Interviewer: The target is an AraC family transcriptional regulator from Cupriavidus: MTEPPARAILYIHTVSGYCPMPLYQSDSILLEAYYFGDDSESLRLPCGSVCVGAGAILVDGIEPRQLQALRWTPDFLSFDAQGTRHRYPVSRPALVGPGQARFALL

The starting binder is a nanobody, numbered sequentially along its chain: EVQLVESGGGLVQPGGSLTLSCAASGSTLYIFLMAWYRQAPGKKRELVAGIRYIGGTDYADSVKGRFTISRDNAKNSVYLQMNSLRAEDTAVYYCAVKLASDPAREHWGQGTLVTVSS

This is the structural model for those sequences.
């Protein structure tokens, strides 16, 4: 199934040089999953920027091998930008371009 | 604050079926993880089944193939269909949830008793 919102986001971002949604400069994202008890998983991935869209988050500057090595489905994606921690419930990471990852917003 | 209301427990004969229900209520909630636990007399509380917001499930080996967890996100409700019940399934069953607002914190129901006996 193609994901038109991700294509639209990539088109706008690459064509205009501007993200029509909030675009953040951040040097990493943090992916987290939580389980019952004290159990959790986390992975910090270097990145260049984060674009927060209506149904998805697009992250640029991701090393594809690091994302492909992920063995669990994240519950949350967070990043620090402009002196603020931003945190979103997410699912289903996918590589959608050179160094670009899409996370479905929940 | 979230409130959990459990129902569906009772006495059932071996080989029978029960459906447990748990409804979560409170302010606007995103419940990313819902689960059923059980505790039999003299035993530690154990995870029976868990389910994520988009439906990923996990089951204890002892119940695989007999129990089915499901959730209705519009109703903030979780269900446990229990089939082919055995005496060893006798326990207090607890609903548990985790909220996106504080994902490390567990919220627990008061439990509902399931007794499997002739």
């Amino acid at each position: 199934m193609t994901e038109p919102p991700a294509r639209a986001i990539l088109y706008i971002h690459t064509v205009s040089g501007y993200c029509p949604m909030p675009l953040y400069q951040s040097d990493s994202i943090l992916l987290e999953a939580y389980y019952f008890g004290d159990d959790s998983e986390s992975l910090r991935l270097p990145c260049g920027s984060v674009c927060v869209g209506a149904g998805a988050i697009l992250v640029d500057g991701i090393e594809p091998r690091q994302l492909q090595a992920l063995r669990w489905t994240p519950d949350f994606l967070s990043f620090d930008a402009q002196g603020t921690r931003h945190r979103y419930p997410v699912s289903r990471p996918a590589l959608v371009g050179p160094g670009q990852a899409r996370f479905a917003l929940l | 604050e979230v409130q959990l209301v459990e129902s569906g427990g009772g006495l059932v004969q071996p080989g029978g079926s029960l459906t447990l229900s748990c409804a979560a209520s409170g302010s606007t909630l995103y419940i990313f993880l819902m689960a059923w636990y059980r505790q039999a007399p003299g035993k530690k509380r154990e995870l029976v089944a868990g389910i994520r917001y988009i439906g990923g499930t996990d089951y204890a080996d002892s119940v695989k193939g007999r129990f089915t967890i499901s959730r209705d996100n519009a109703k903030n409700s979780v269900y446990l269909q229990m089939n082919s019940l055995r005496a060893e399934d006798t326990a207090v069953y607890y609903c548990a949830v985790k909220l996106a607002s504080d994902p490390a914190r567990e919220h627990w129901g008061q439990g509902t008793l399931v007794t499997v006996s002739s």

Designer: All structures and binding effects here are computed, not measured.

Interviewer: Does the design with leucine in place of the binder's Phe32 and aspartate in place of Ser101 enhance binding?

Designer: No, it reduces predicted binding. In CDR1, leucine keeps phenylalanine's contacts with target Tyr34, Asp75 and Phe76, while the CDR3 aspartate only grazes target Arg87. Binder Arg52 shifts its hydrogen bond from the backbone of target Tyr34 to that of Thr73. Either mutation could be responsible, and the starting design remains the current lead.

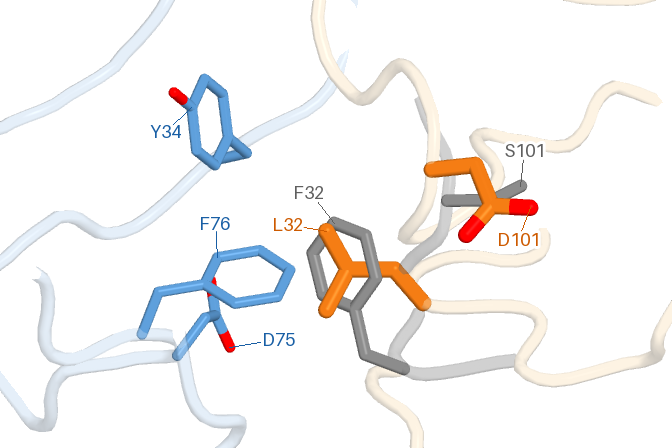
Leucine in place of Phe32 and aspartate in place of Ser101, with old side chains gray, new ones orange, and target Tyr34, Asp75 and Phe76 blue. Dashes in these pictures mark polar contacts in a single prediction; the text goes by what most predictions agree on, which may be fewer bonds.

Interviewer: Tell me if lysine in place of Arg52, with leucine in place of Tyr53, compromises binding.

Designer: No, predicted binding is about the same. In CDR2, lysine preserves arginine's salt bridge to target Asp75 and hydrogen bond to the Tyr34 backbone, suggesting either positive side chain serves. Position 53 lets go of target Leu106, but binder Ile54 takes over. Neither mutation is kept.

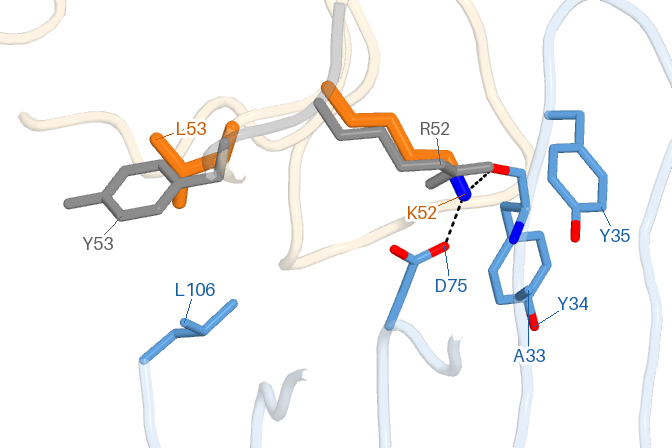
Lysine in place of Arg52 and leucine in place of Tyr53, with target Tyr34, Asp75 and Leu106.

Interviewer: Say what glycine in place of Tyr30 and tryptophan in place of Lys98 do to the interaction.

Designer: They loosen it greatly in the prediction and are dropped. Binder Tyr30 rests against target Pro89 and Leu106, and Lys98 in CDR3 hydrogen-bonds to the backbone of target Tyr35 and Gly37. The mutant cannot be placed reliably, so blaming the loss of those contacts is an inference.

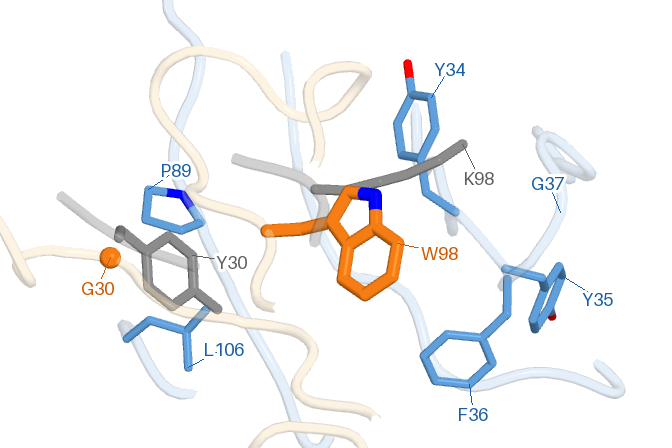
Glycine in place of Tyr30 and tryptophan in place of Lys98, with target Tyr35, Gly37, Pro89 and Leu106.

Interviewer: How would leucine in place of Tyr53, glutamate in place of Asp58, valine in place of Ala100 and tyrosine in place of Glu106 change the interaction?

Designer: They would be expected to strengthen it, and this becomes the current lead. Contacts gather around target Phe36. The longer Glu58 reaches it from CDR2, and framework Tyr37 hydrogen-bonds to its backbone. The binder's new Tyr106 in CDR3 both lies against it and bonds to its backbone, replacing glutamate's bond to target Gly37. Binder Val100 adds target Pro89 but loses a backbone bond to Arg87. Covering the aromatic Phe36 plausibly helps, though no mutation earns sole credit.

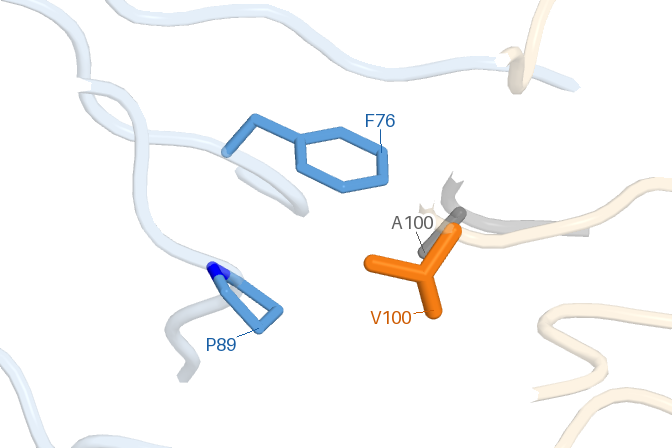
Valine in place of Ala100, with target Phe76 and Pro89.

Interviewer: Does a design with tyrosine in place of Leu33, valine in place of Gly56, arginine in place of Pro103 and glutamate in place of Tyr106 enhance binding?

Designer: No, predicted binding falls sharply, so the current lead stays. Binder Leu33 and Tyr106 normally meet target Phe36, and binder Pro103 meets target Tyr34, Phe76 and Arg87. Added bulk or charge may spoil this largely aromatic fit, but there is no dependable structure to show it.

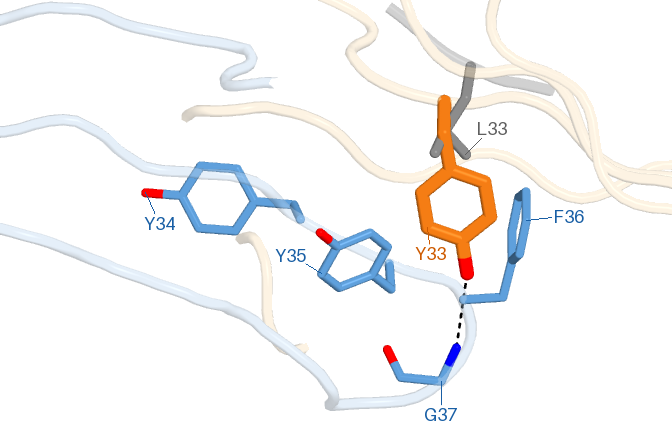
Tyrosine in place of Leu33, with target Tyr34 through Gly37.

Interviewer: Tell me if arginine in place of Tyr30, with aspartate in place of Ile54, compromises binding.

Designer: It doesn't; it strengthens predicted binding, and both mutations join the current lead. Where tyrosine only brushes target Pro89 and Leu106, arginine, a long hydrogen-bond donor, reaches the Leu106 backbone. Binder Asp54 maintains contact with that residue, and Leu53 now joins it. A better hold on this end of the target may explain the gain.

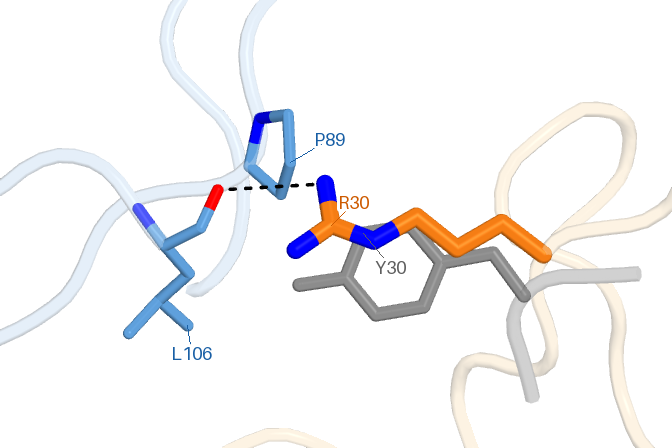
Arginine in place of Tyr30, with target Pro89 and Leu106.

Interviewer: Say what lysine in place of Arg52 and arginine in place of Gly56 do to the interaction.

Designer: They tighten the modelled interaction, and both carry forward. Glycine offers no side chain, whereas Arg56 lies against target Thr73 and forms a salt bridge with Asp75, which binder Lys52 also bridges. Binder Asp54 gains a hydrogen bond to target Ser91. Extra positive charge beside the target's aspartate is a likely reason, although Arg56 is not tested alone.

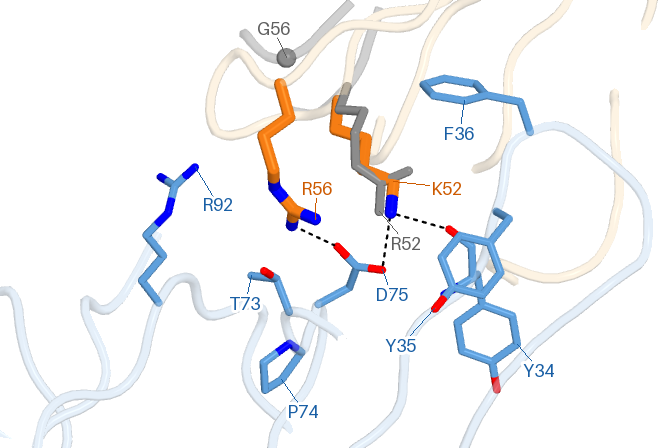
Lysine in place of Arg52 and arginine in place of Gly56, with target Tyr34, Thr73 and Asp75.

Interviewer: How would leucine in place of Phe32 and threonine in place of Ala104 change the interaction?

Designer: By the prediction, they likely wouldn't, and neither is adopted. Leucine again reaches target Tyr34, Asp75 and Phe76, so a ring seems dispensable here. In CDR3, threonine touches target Tyr34 more lightly than alanine does, and binder Pro103 leaves target Arg87, without evident cost.

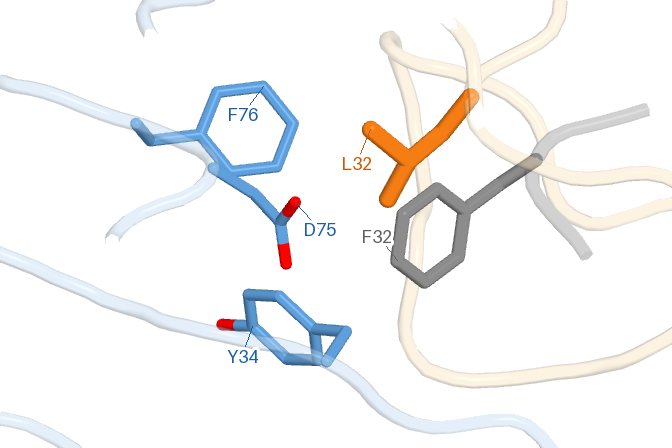
Leucine in place of Phe32, with target Tyr34, Asp75 and Phe76.

Interviewer: Does isoleucine in place of Arg30, with arginine in place of Lys98, enhance binding?

Designer: No, it reduces computed binding and is set aside. Isoleucine's side chain cannot hydrogen-bond to target Leu106, and binder Asp54 loses its bond to target Ser91. Arg98 still bonds to the target backbone, but at Phe36 and Gly37 instead of Tyr35 and Gly37. The lost bonds or the shifted one could matter.

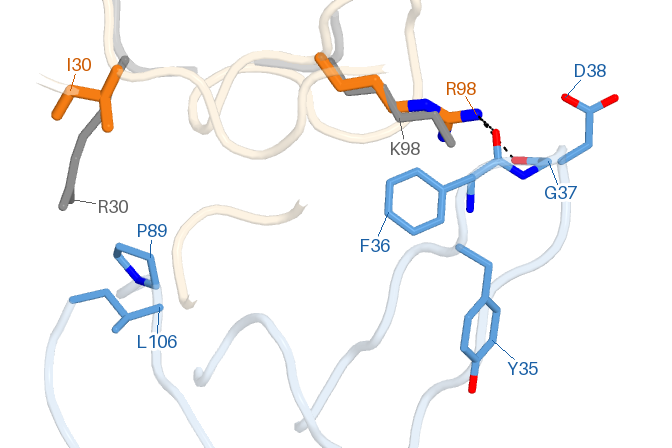
Isoleucine in place of Arg30 and arginine in place of Lys98, with target Tyr35, Phe36, Gly37 and Leu106.

Interviewer: Tell me if methionine in place of Ile51, with isoleucine in place of Pro103, compromises binding.

Designer: Yes, predicted binding is compromised, and the current lead stands. Either residue at CDR2 position 51 merely skims target Phe36. Ile103 keeps target Tyr34 and Phe76 but loses Arg87, while binder Phe32 and Ala104 come away from Tyr34. Proline's rigid ring may hold CDR3 in a shape that suits this surface.

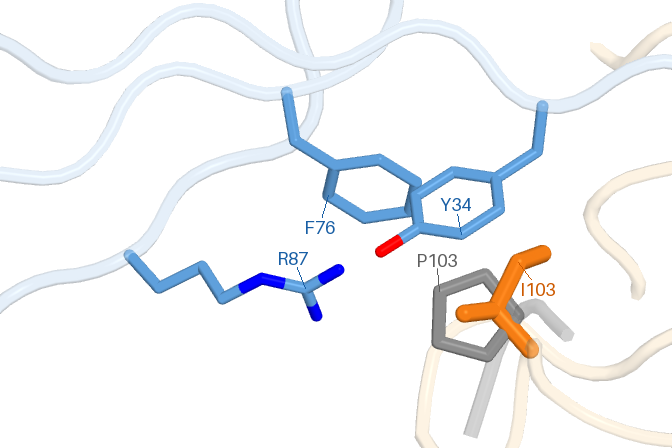
Isoleucine in place of Pro103, with target Tyr34, Phe76 and Arg87.

Interviewer: Say what isoleucine in place of Arg30, leucine in place of Lys52, arginine in place of Lys98 and aspartate in place of Ser101 do to the interaction.

Designer: They are predicted to loosen it severely, and none is kept. Leu52 still touches target Phe36 but supplies neither the Asp75 salt bridge nor the Tyr34 hydrogen bond. Positions 30 and 98 lose their bonds to target Leu106 and Tyr35, while 101 stays peripheral. Ile30 and Arg98 cost less as a pair, which points toward position 52 without isolating it.

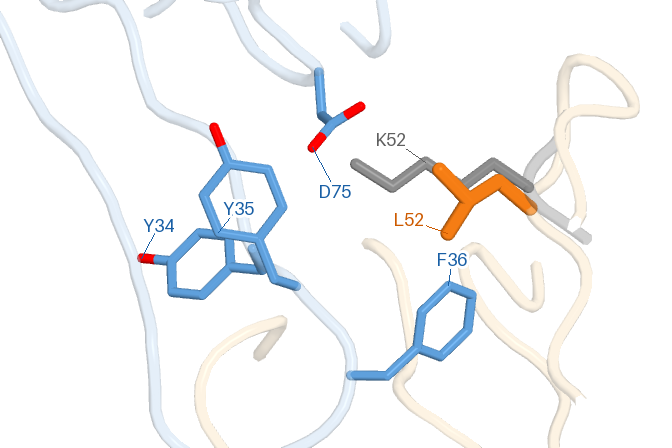
Leucine in place of Lys52, with target Tyr34, Phe36 and Asp75.

Interviewer: How would tryptophan in place of both Gly50 and Lys98 change the interaction?

Designer: It would weaken the modelled interaction, so both are dropped. In CDR2, Gly50 hardly reaches target Phe36, whereas Trp50 spreads across Tyr34, Tyr35 and Phe36. But the binder shifts, and its Leu33, Tyr37 and Lys52 lose contacts with Phe36. Trp98 meets target Tyr34 without lysine's hydrogen bonds. The bulk seems to displace a better arrangement.

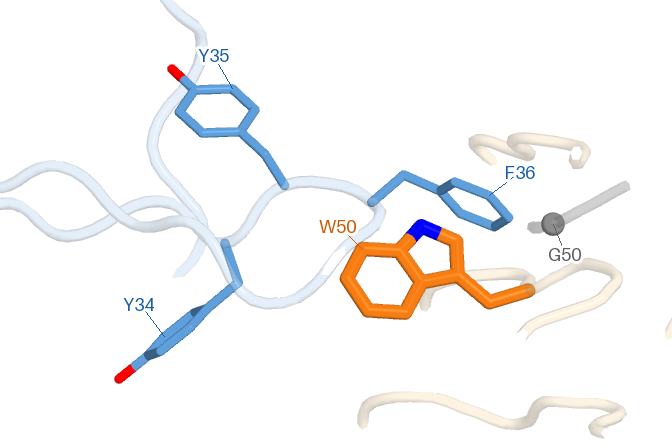
Tryptophan in place of Gly50, with target Tyr34, Tyr35 and Phe36.

Interviewer: Does a design with isoleucine in place of Arg30, leucine in place of Phe32, lysine in place of Glu58 and aspartate in place of Ser101 enhance binding?

Designer: No, it reduces predicted binding, leaving the current lead unchanged. Ile30 again forfeits the bond to target Leu106, Leu32 now misses target Tyr34, and position 101 loses its faint touch on target Arg87. Lys58 still meets target Phe36 despite the reversed charge. Several small losses may add up.

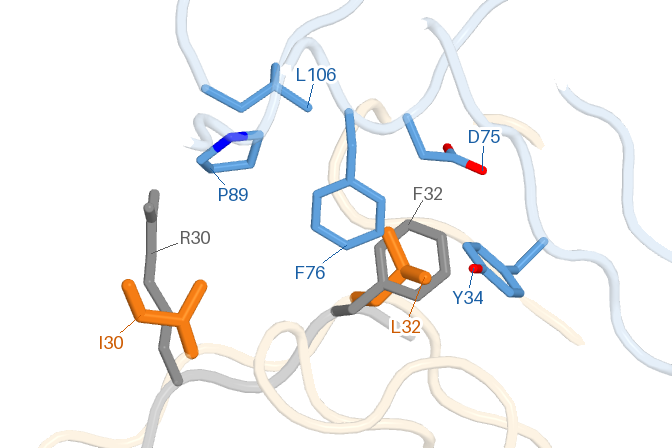
Isoleucine in place of Arg30 and leucine in place of Phe32, with target Tyr34, Phe76 and Leu106.

Interviewer: Tell me if isoleucine in place of Arg30, phenylalanine in place of Lys52, leucine in place of Val100 and tyrosine in place of Arg105 compromise binding.

Designer: Yes, heavily in the prediction, and none carries forward. Phe52 sits against target Tyr35 and Phe36 but gives up the Asp75 salt bridge and Tyr34 hydrogen bond. Bonds to target Leu106, Arg87 and Ser91 also vanish, while binder position 105 stays off the interface. Nonpolar contact appears a poor substitute for these polar links.

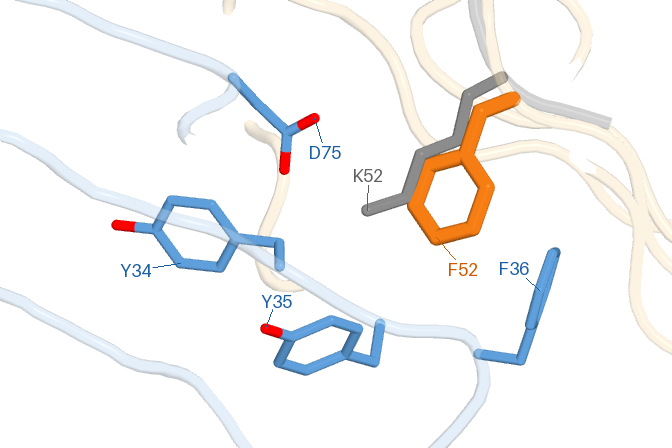
Phenylalanine in place of Lys52, with target Tyr34, Tyr35, Phe36 and Asp75.

Interviewer: Say what aspartate in place of Gly50 and alanine in place of Glu58 do to the interaction.

Designer: They greatly loosen the computed interaction and are discarded. Both new residues touch target Phe36, but binder Leu33, Tyr37 and Lys52 lose contacts with it, and a new salt bridge from binder Lys98 to target Asp38 does not compensate. The same losses accompany Trp50, suggesting that glycine leaves room Phe36 needs.

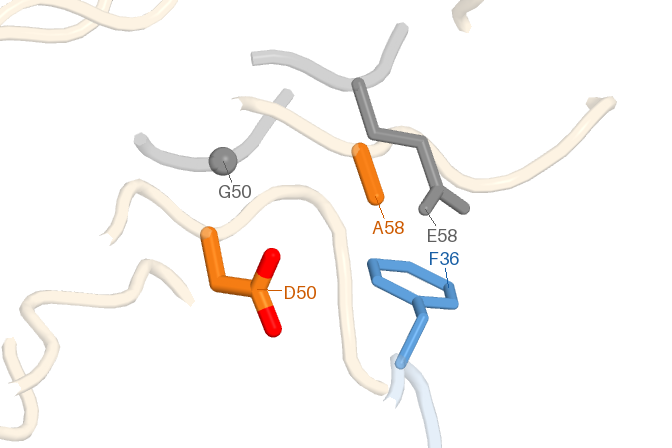
Aspartate in place of Gly50 and alanine in place of Glu58, with target Phe36.

Interviewer: How would aspartate in place of Leu33 and isoleucine in place of Leu53 change the interaction?

Designer: They would be expected to weaken it greatly, so the current lead holds. Asp33 still meets target Phe36, but burying a charge against that ring is probably costly. Isoleucine, branched nearer the backbone than leucine, loses target Pro89 and scarcely reaches Leu106. Binder Asp54 also loses its bond to target Ser91.

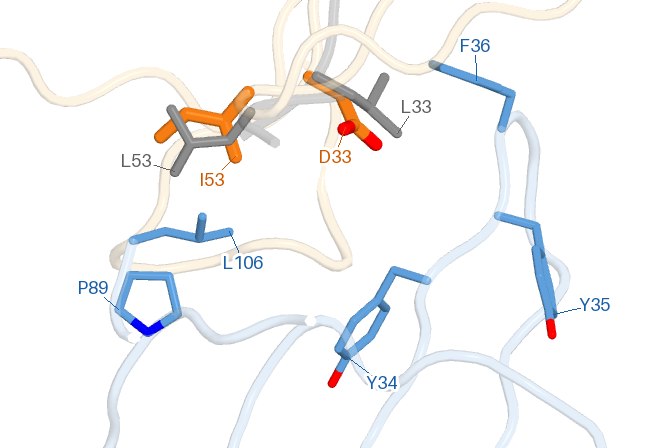
Aspartate in place of Leu33 and isoleucine in place of Leu53, with target Phe36, Pro89 and Leu106.

Interviewer: Does a design with leucine in place of Gly50, tryptophan in place of Ile51, aspartate in place of Lys52 and glutamate in place of Ser101 enhance binding?

Designer: No, predicted binding drops steeply, and nothing is kept. With no trustworthy placement, I can only infer that larger residues at 50 and 51 crowd target Phe36, and that Asp52 repels target Asp75 where lysine attracts it.

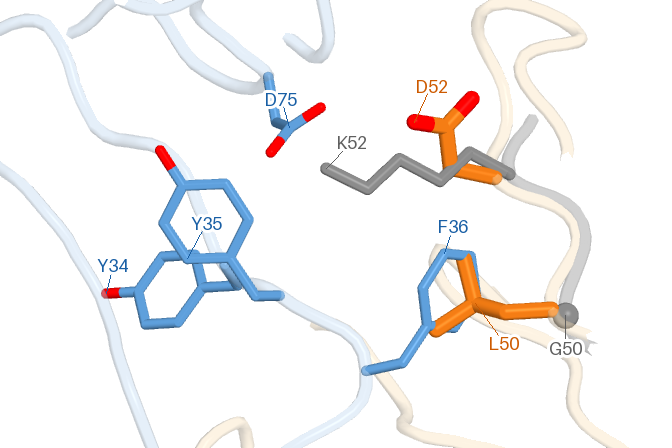
Aspartate in place of Lys52 and leucine in place of Gly50, overlaid on the current lead's pose, with target Phe36 and Asp75.

Interviewer: Tell me if phenylalanine in place of Arg30, with isoleucine in place of Ala104, compromises binding.

Designer: No, predicted binding is about level, and the current lead stays. Phe30 trades the bond to target Leu106 for contact with Pro89, and Ile104 meets target Tyr34 as alanine does. Position 30 may be able to use either kind of contact, whereas isoleucine there makes neither.

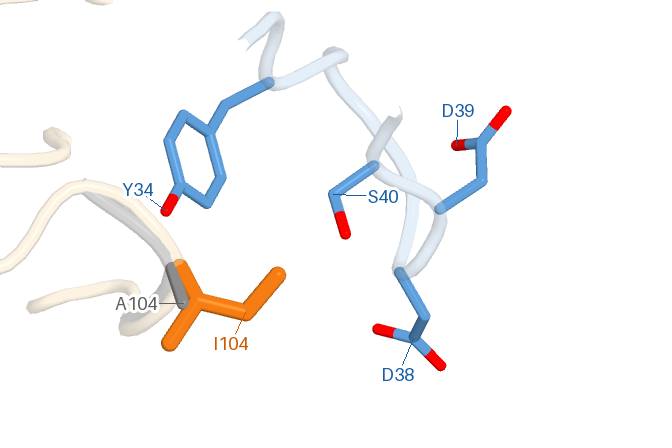
Isoleucine in place of Ala104, with target Tyr34, Asp38, Asp39 and Ser40.

Interviewer: Say what asparagine in place of Pro103 and phenylalanine in place of Tyr106 do to the interaction.

Designer: They loosen the predicted interaction and are not adopted. Lacking tyrosine's hydroxyl, binder Phe106 touches target Phe36 without bonding to its backbone. Asn103 gains a hydrogen bond to target Arg87, but binder Val100 loses its hold on Arg87 and Phe76, and binder Ala104 leaves target Tyr34. That again fits proline shaping the loop, though either mutation could contribute.

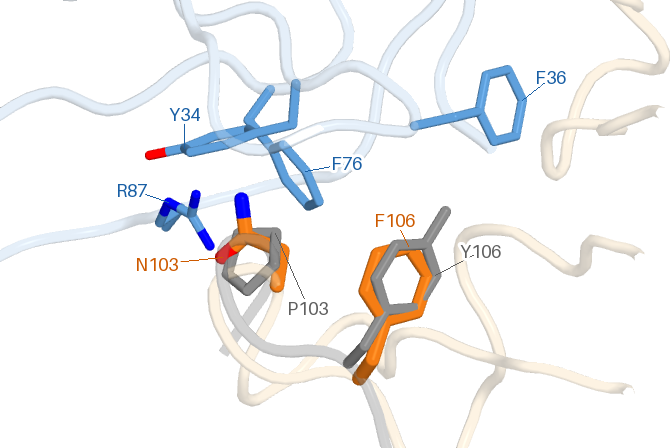
Asparagine in place of Pro103 and phenylalanine in place of Tyr106, with target Tyr34, Phe36, Phe76 and Arg87.

Interviewer: Which design is best overall?

Designer: The current lead, carrying Arg30, Lys52, Leu53, Asp54, Arg56, Glu58, Val100 and Tyr106. Its interface is confidently modelled, and it is predicted to bind far better than the start: EVQLVESGGGLVQPGGSLTLSCAASGSTLRIFLMAWYRQAPGKKRELVAGIKLDGRTEYADSVKGRFTISRDNAKNSVYLQMNSLRAEDTAVYYCAVKLVSDPARYHWGQGTLVTVSS

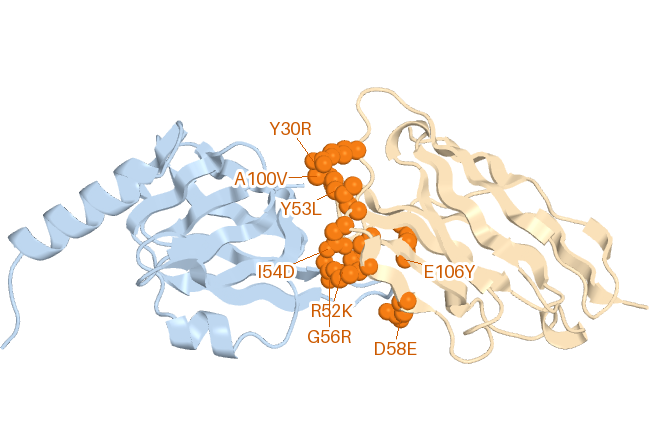
The whole final complex, target pale blue and binder pale orange, with side chains that differ from the start as orange spheres.

Interviewer: What does this target want from a binder?

Designer: The predictions favor surrounding target Phe36 with a nonpolar Leu33, a long side chain at 58, and tyrosines at 37 and 106 that bond to its backbone, with Gly50 leaving room. They favor positive residues at binder 52 and 56 for target Asp75, and Lys98 for the backbone of target Tyr35 and Gly37.

The target's Tyr34 and Phe76 patch suits nonpolar residues at binder 32 and 100, with proline at 103. Around target Pro89, Ser91 and Leu106, the favored partners are Leu53, Asp54 and either arginine or phenylalanine at 30. Binder position 104 looks tolerant.

The predictions disfavor removing the positive charge at 52, filling position 50, putting aspartate at 33 or isoleucine at 30, and replacing Lys98 or Pro103. Because the mutations come in groups, each preference remains an inference.